# Shaping a nanobody against a DUF4019 protein

The target is a bacterial DUF4019 domain-containing protein, possibly just one domain of it. Its site consists mainly of β-strands, along with a loop and a short stretch of helix.

Target sequence: MLIAGMFVLAGCSAGKDLPLAEQGVTDFHKKLDAGQFDALYAAAGDDLKRSATAATWDQLLAAVHRKLGAFKSGSSAGWNDNFTPSGHFLYLNYASDYERGKAQENFAFRITGGKALLVGYHVNSDALILN

Starting binder, a 122-residue nanobody: QVQLVESGGGSVQPGGSLRLSCVVSGYTSSIYAVGWFRQVPGKGLEWVSGIIIIFGLTYYADSVKGRFTISQDNAKNTVYLQMNSLKPEDTAMYYCAATSGYSLDEDDMDYWGKGTQVTVSS

Co-folded model of the target and the binder:
Amino acid sequence: MLIAGMFVLAGCSAGKDLPLAEQGVTDFHKKLDAGQFDALYAAAGDDLKRSATAATWDQLLAAVHRKLGAFKSGSSAGWNDNFTPSGHFLYLNYASDYERGKAQENFAFRITGGKALLVGYHVNSDALILN
Amino acid sequence: QVQLVESGGGSVQPGGSLRLSCVVSGYTSSIYAVGWFRQVPGKGLEWVSGIIIIFGLTYYADSVKGRFTISQDNAKNTVYLQMNSLKPEDTAMYYCAATSGYSLDEDDMDYWGKGTQVTVSS
């Protein structure tokens, strides 16, 4: 006895949500290159605003922008779709190329009301250290 | 290799407070999340709280919301569990666990500490 709609909703909800989160990553890189860090923060989910101040967010993205330069390209290195009592989260891992180096970037999105709200960003790159 | 060492357990009266520490050492850059679990003898593990440390996102079981606070100090590679308004039902062996993934489920944890005992009784 399979209920195809429930199985798709319960175990594999990435159909609509993953493209929304991937658009969020594209928007992130576009705004990062444009120096629009405050716009990213303003649009972020409350989880991010609870975990970081606007000032610490600005400092992080300014360092990424300065030290790595312009974003060139990125490819998905995996994703996780988590339903928890605290909400529905979609995590994306990217292998990214910037002007001045490669980076591994991790994104967290809260999926709510047909939207993917950025709630976490983490970056690892030698270019951020070697300066 | 990653190692986890809990500390801060002890005995306290109901209504009291304790702060548990979980020191993470080894290849710590690979650790994305840390969770606290507890076990009463003869029962299974119960998830208590967790933190996705690379994002700073914190989560709690309903039974501890408003009483417990999970936090991190990345300079010390340490995750804390501040336990306030302790009840006899909080008596358990407390374990920290860590993973290179984003799940806080006990089955997805890669590394486990050996535990610290918390006892709440008069």

Numbering runs sequentially along each chain, not by an antibody scheme. All structures and changes in binding are computed predictions, with nothing measured in the lab. Each mutant is built from, and compared with, the best design so far, called the incumbent.

## The loops around the target's strands

Does Y59->E/Y102->E weaken or strengthen binding to the target?

It greatly weakens predicted binding. In the starting binder, Y59 of CDR2 rests against target S86 and F89, while Y102 of CDR3 lies against target N80 and Y91 and hydrogen-bonds to N93. With both rings replaced by charged groups, the binder cannot be placed reliably, and neither swap can be blamed alone.

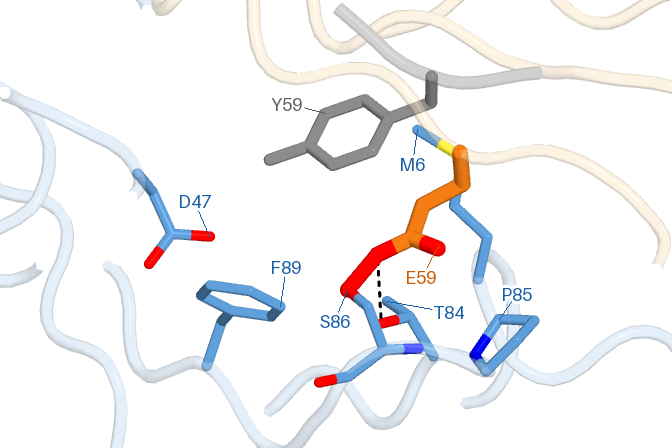
Y59->E near target D47, S86 and F89, with the old side chain gray, the new one orange and target residues blue. Dashes in these pictures mark polar contacts in a single prediction; the text goes by what most predictions agree on, which may be fewer bonds.

Does Y32->Q/G56->N render the binder less effective at binding the target?

No, it is predicted to be more effective, and becomes the incumbent. In CDR1, Y32 only grazes target N106, and Q32 has no lasting contact. In CDR2, N56 brushes target S51 just as glycine does. The benefit may be indirect, since binder L57 now meets target V119 and binder Y59 hydrogen-bonds to target D47.

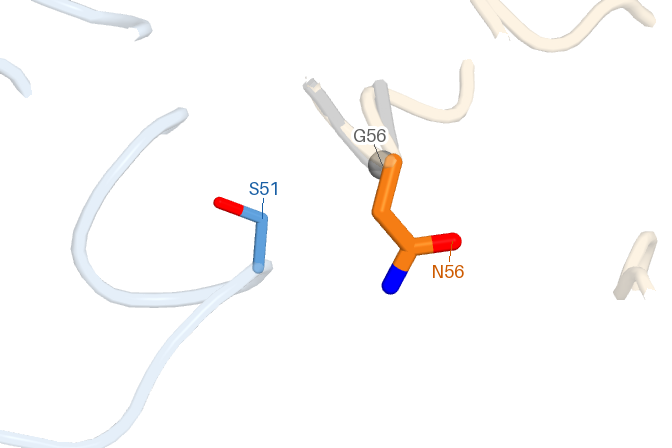
G56->N beside target S51.

What happens to binding when the binder carries I52->L/I54->G?

Binding is expected to deteriorate sharply, and no dependable pose emerges. Both swaps are in CDR2, where I52 only skims target Y91 but I54 sits against target N106 and H122. Glycine removes that side chain and loosens the backbone, a plausible cause, though the leucine may contribute.

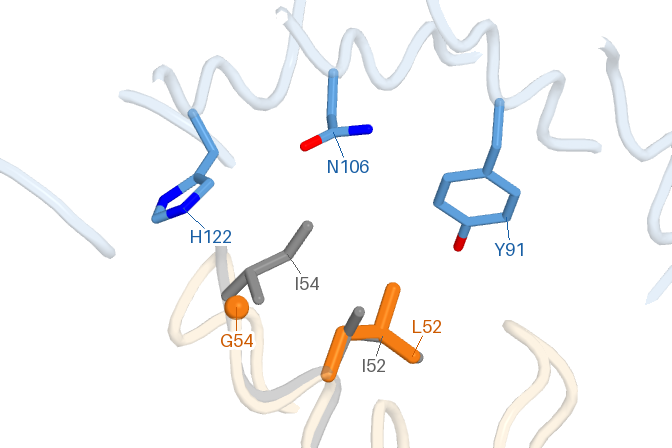
I52->L/I54->G overlaid on the incumbent's pose, with target Y91, N106 and H122.

## The helix and loop beside the strands

Does Y59->E/D105->N weaken or strengthen binding?

It strengthens modelled binding, and both swaps are kept. Binder E59 preserves the tyrosine's packing against target S86 and F89 and adds salt bridges to R50 and R110, which may outweigh having the negative target D47 nearby. In CDR3, D105 hardly reaches target F83 and P85, whereas neutral N105 hydrogen-bonds to the F83 backbone and leans on T84. Binder framework residue W47 also settles against target P85 and S86, and binder N56 bonds to the backbone of target S51.

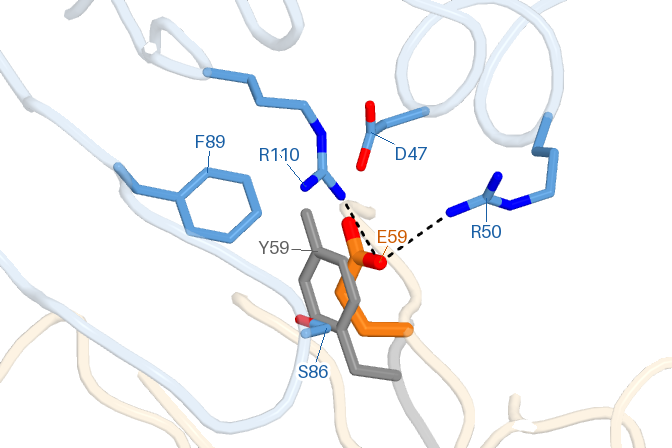
Y59->E among target D47, R50, S86, F89 and R110.

Does I54->L/N56->S make the binder less effective?

Yes, far less effective in the prediction, with no trustworthy placement. In the incumbent, I54 fits against target N106 and H122, and N56 hydrogen-bonds to the backbone of target S51. Leucine branches differently and serine is shorter, so either conservative swap might spoil a close fit.

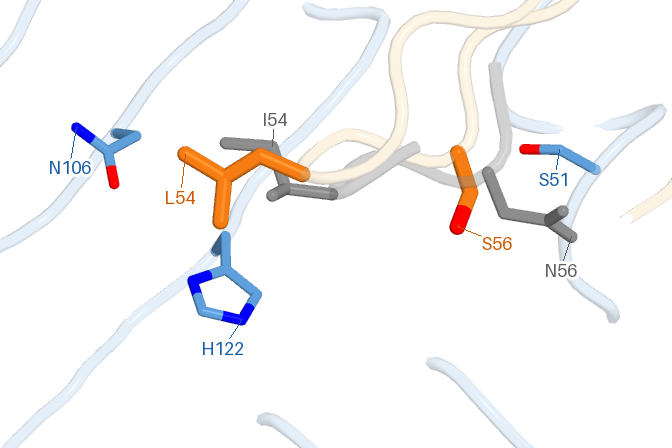
I54->L/N56->S with target S51, N106 and H122.

## The strand face and its borders

What happens to binding when the binder carries Q32->F/A33->S/Y102->E?

Predicted binding improves, and all three swaps enter the incumbent. Unlike Q32, binder F32 reaches the aromatic target Y91, while position 33 still has no steady contact. Binder Y102 at this stage only packs against target Y91; E102 does so too, but also meets N80 and hydrogen-bonds to N93, whose amide suits a carboxylate.

Elsewhere, binder I52 gains target Y91 and binder L104 gains target N82 and T84, while binder F55 loses target Y91 and binder L57 loses target D47 and F89. Both glutamates of the first mutant are now present, so their effect appears to depend on the surrounding sequence.

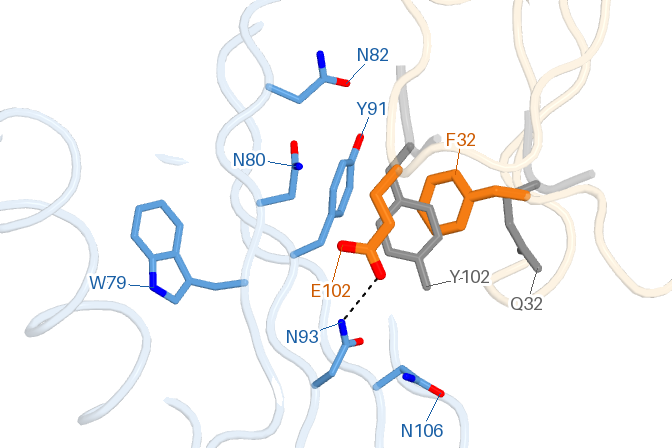
Q32->F/Y102->E with target N80, Y91, N93 and their neighbors.

Does I52->V/F55->Y/L57->F weaken or strengthen binding?

It weakens computed binding severely, leaving the pose uncertain. The incumbent's I52 touches target Y91, its L57 touches target V119, and its F55 nestles among target N106, F107, A108, G120, Y121 and H122. Shrinking one CDR2 side chain while enlarging two may upset this fit.

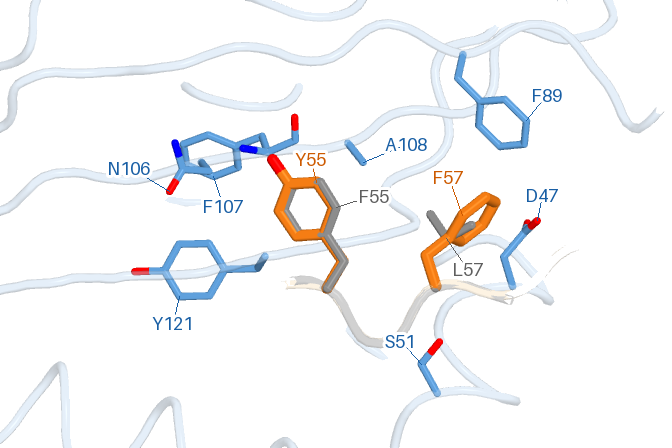
F55->Y/L57->F overlaid on the incumbent's pose, near target D47, F89, F107 and Y121.

Does L57->I/S103->R render the binder less effective?

Yes, it is predicted to be much less effective, and no clear binding mode is found. Binder L57 contacts target V119, and S103 in CDR3 hydrogen-bonds to target N82. A long, charged arginine may not fit where serine does, although isoleucine's different shape could also matter.

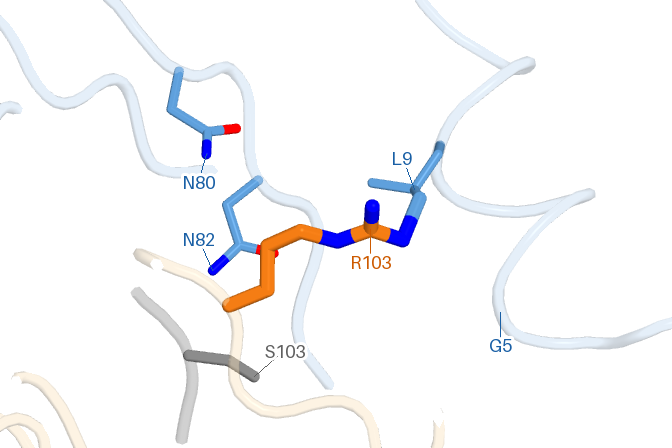
S103->R with target G5, L9, N80 and N82.

## Along CDR3

What happens to binding when the binder carries G101->R?

Binding is expected to improve, and the swap is carried forward. Neither glycine nor arginine holds a steady contact with the target, so the contacts do not explain the gain.

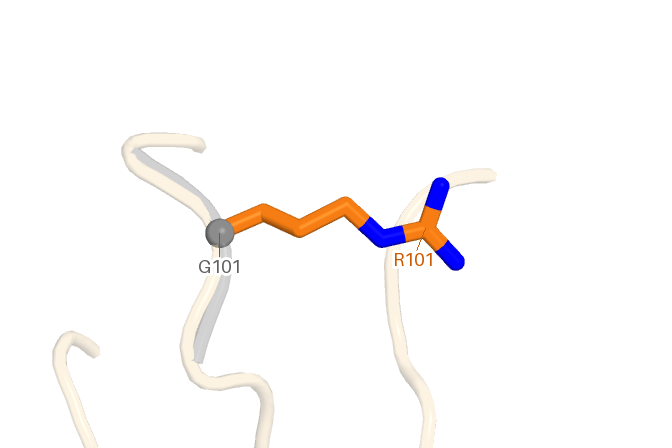
G101->R, with no target residue close enough to draw.

Does L104->F weaken or strengthen binding?

It weakens predicted binding by a wide margin. Binder L104 lies against target T84 and hydrogen-bonds through its backbone to N82, whereas F104 merely grazes N82 and S86. Binder E102 and S103 lose their hydrogen bonds to target N93 and N82, and binder F32 leaves target Y91. New packing of binder F55 and L57 against target Y91 and F89, respectively, does not compensate. The bulkier ring seems to unsettle the neighboring stretch of CDR3.

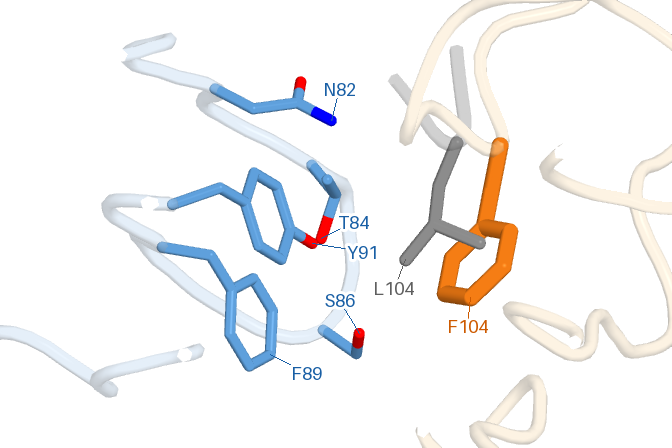
L104->F with target N82, T84, S86, F89 and Y91.

## CDR2 and its neighboring loops

Does L57->R/S103->Y make the binder less effective?

Yes, modelled binding is far poorer, with no reliable pose. The swaps put a charge where binder L57 meets the nonpolar target V119, and a large ring where binder S103 bonds to target N82. Either mismatch could be responsible.

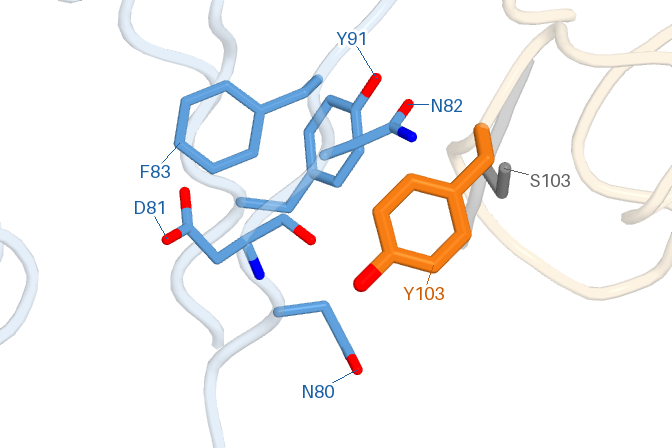
S103->Y overlaid on the incumbent's pose, near target N80, D81, N82, F83 and Y91.

What happens to binding when the binder carries I54->L/F55->W?

Predicted binding deteriorates steeply, and the binder's position becomes uncertain. In the incumbent, I54 and F55 share target N106 and H122, and F55 also covers target F107, A108, G120 and Y121. Both replacements remain hydrophobic, which suggests that this patch is selective about size and shape.

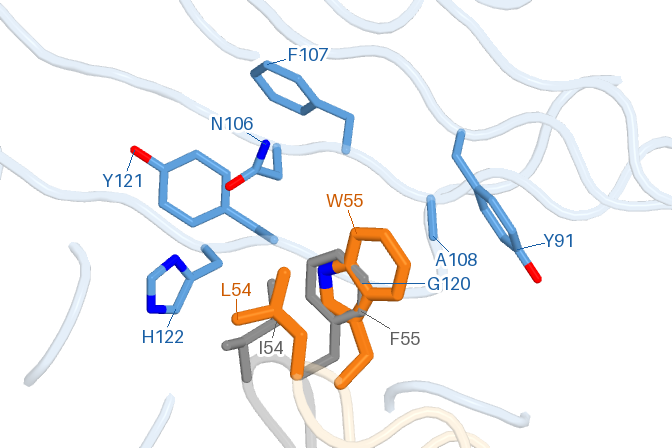
I54->L/F55->W with target N106, F107, A108, Y121 and H122.

Does F55->Y/E59->D weaken or strengthen binding?

It weakens binding in the prediction. Binder Y55 keeps most of phenylalanine's packing and adds a hydrogen bond to the backbone of target F107. Binder D59 hydrogen-bonds to target T84 and S86 and still touches F89, but lacks glutamate's salt bridges to R50 and R110. Binder W47 also loses target S86, while binder L57 regains target F89. Aspartate's shorter reach is a likely cause, though burying the tyrosine hydroxyl may have its own cost.

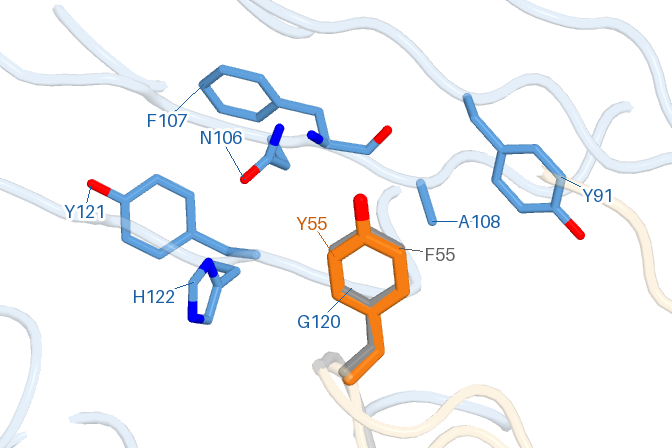
F55->Y among target N106, F107, A108, G120, Y121 and H122.

Does F32->I/L57->Y render the binder less effective?

Yes, it is expected to be far less effective, and no convincing complex emerges. Binder F32 loses the ring that rests on target Y91, and binder L57, beside target V119, becomes larger and more polar. The two effects cannot be separated here.

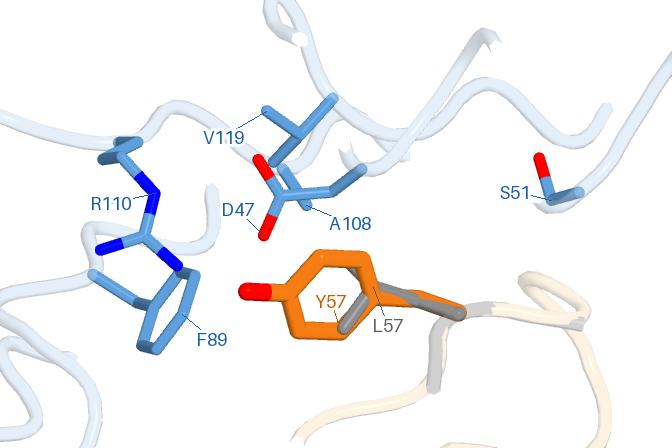
L57->Y overlaid on the incumbent's pose, near target D47, F89, R110 and V119.

What happens to binding when the binder carries L57->Q/S103->M?

Computed binding deteriorates greatly, and the binder sits differently on the target. Its Q57 touches target F89 and hydrogen-bonds to Y91, in place of leucine's contact with V119. Its M103 loses serine's bond to target N82 and finds no steady partner. The original pair may help hold the incumbent's orientation.

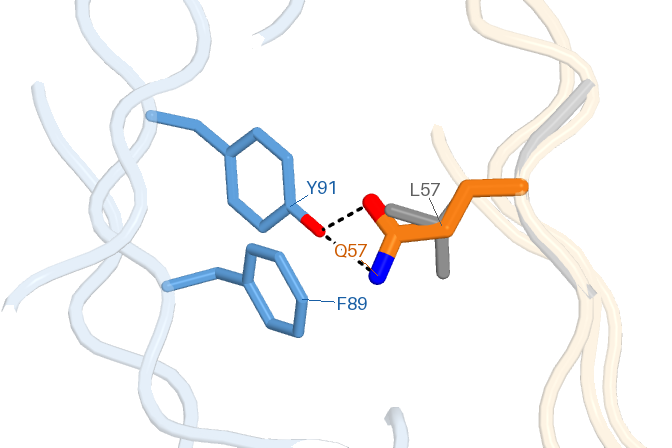
L57->Q with target F89 and Y91, the incumbent overlaid on the mutant's pose.

Does N56->Y/E102->Q weaken or strengthen binding?

It weakens predicted binding. Binder Q102 retains glutamate's hydrogen bonds to target N80 and N93 and its packing against N80 and Y91. Binder Y56, however, only brushes target S51, where asparagine bonds to the backbone. That lost bond is the more visible explanation, but removing the glutamate's charge could also count.

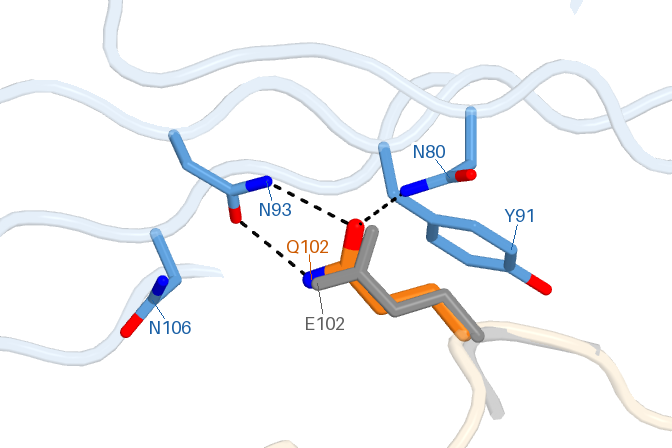
E102->Q with target N80, Y91, N93 and N106.

## The whole interface

The best design is the incumbent established by G101->R. Relative to the start, it carries Y32->F/A33->S/G56->N/Y59->E/G101->R/Y102->E/D105->N, and it is predicted to bind far better, through a confidently modelled interface.

Its sequence: QVQLVESGGGSVQPGGSLRLSCVVSGYTSSIFSVGWFRQVPGKGLEWVSGIIIIFNLTEYADSVKGRFTISQDNAKNTVYLQMNSLKPEDTAMYYCAATSRESLNEDDMDYWGKGTQVTVSS

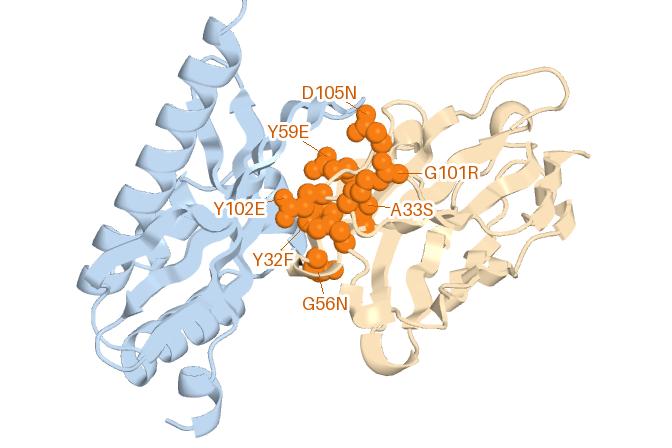
The final complex, with the target pale blue, the binder pale orange and side chains that differ from the start as orange spheres.

What does this target want from a binder?

The predictions favor a closely fitted hydrophobic CDR2: I54 against target N106 and H122, F55 across the strand patch around target F107 and Y121, and L57 on target V119. Binder F32 and I52 cover target Y91, and framework W47 rests on the target's P85 and S86 loop.

Around that core, they favor polar side chains of suitable reach. Glutamate at binder position 59 spans to target R50 and R110, and asparagine at binder position 56 bonds to the backbone of target S51. In CDR3, E102, a small S103, the L104 backbone and N105 form hydrogen bonds with target N80, N82, N93 and the F83 backbone.

The predictions disfavor phenylalanine at binder position 104. They also argue against long or bulky residues at 103, shortening E59, and replacing I54, F55, N56 or L57 even with similar residues, although these warnings all come from mutants with more than one swap.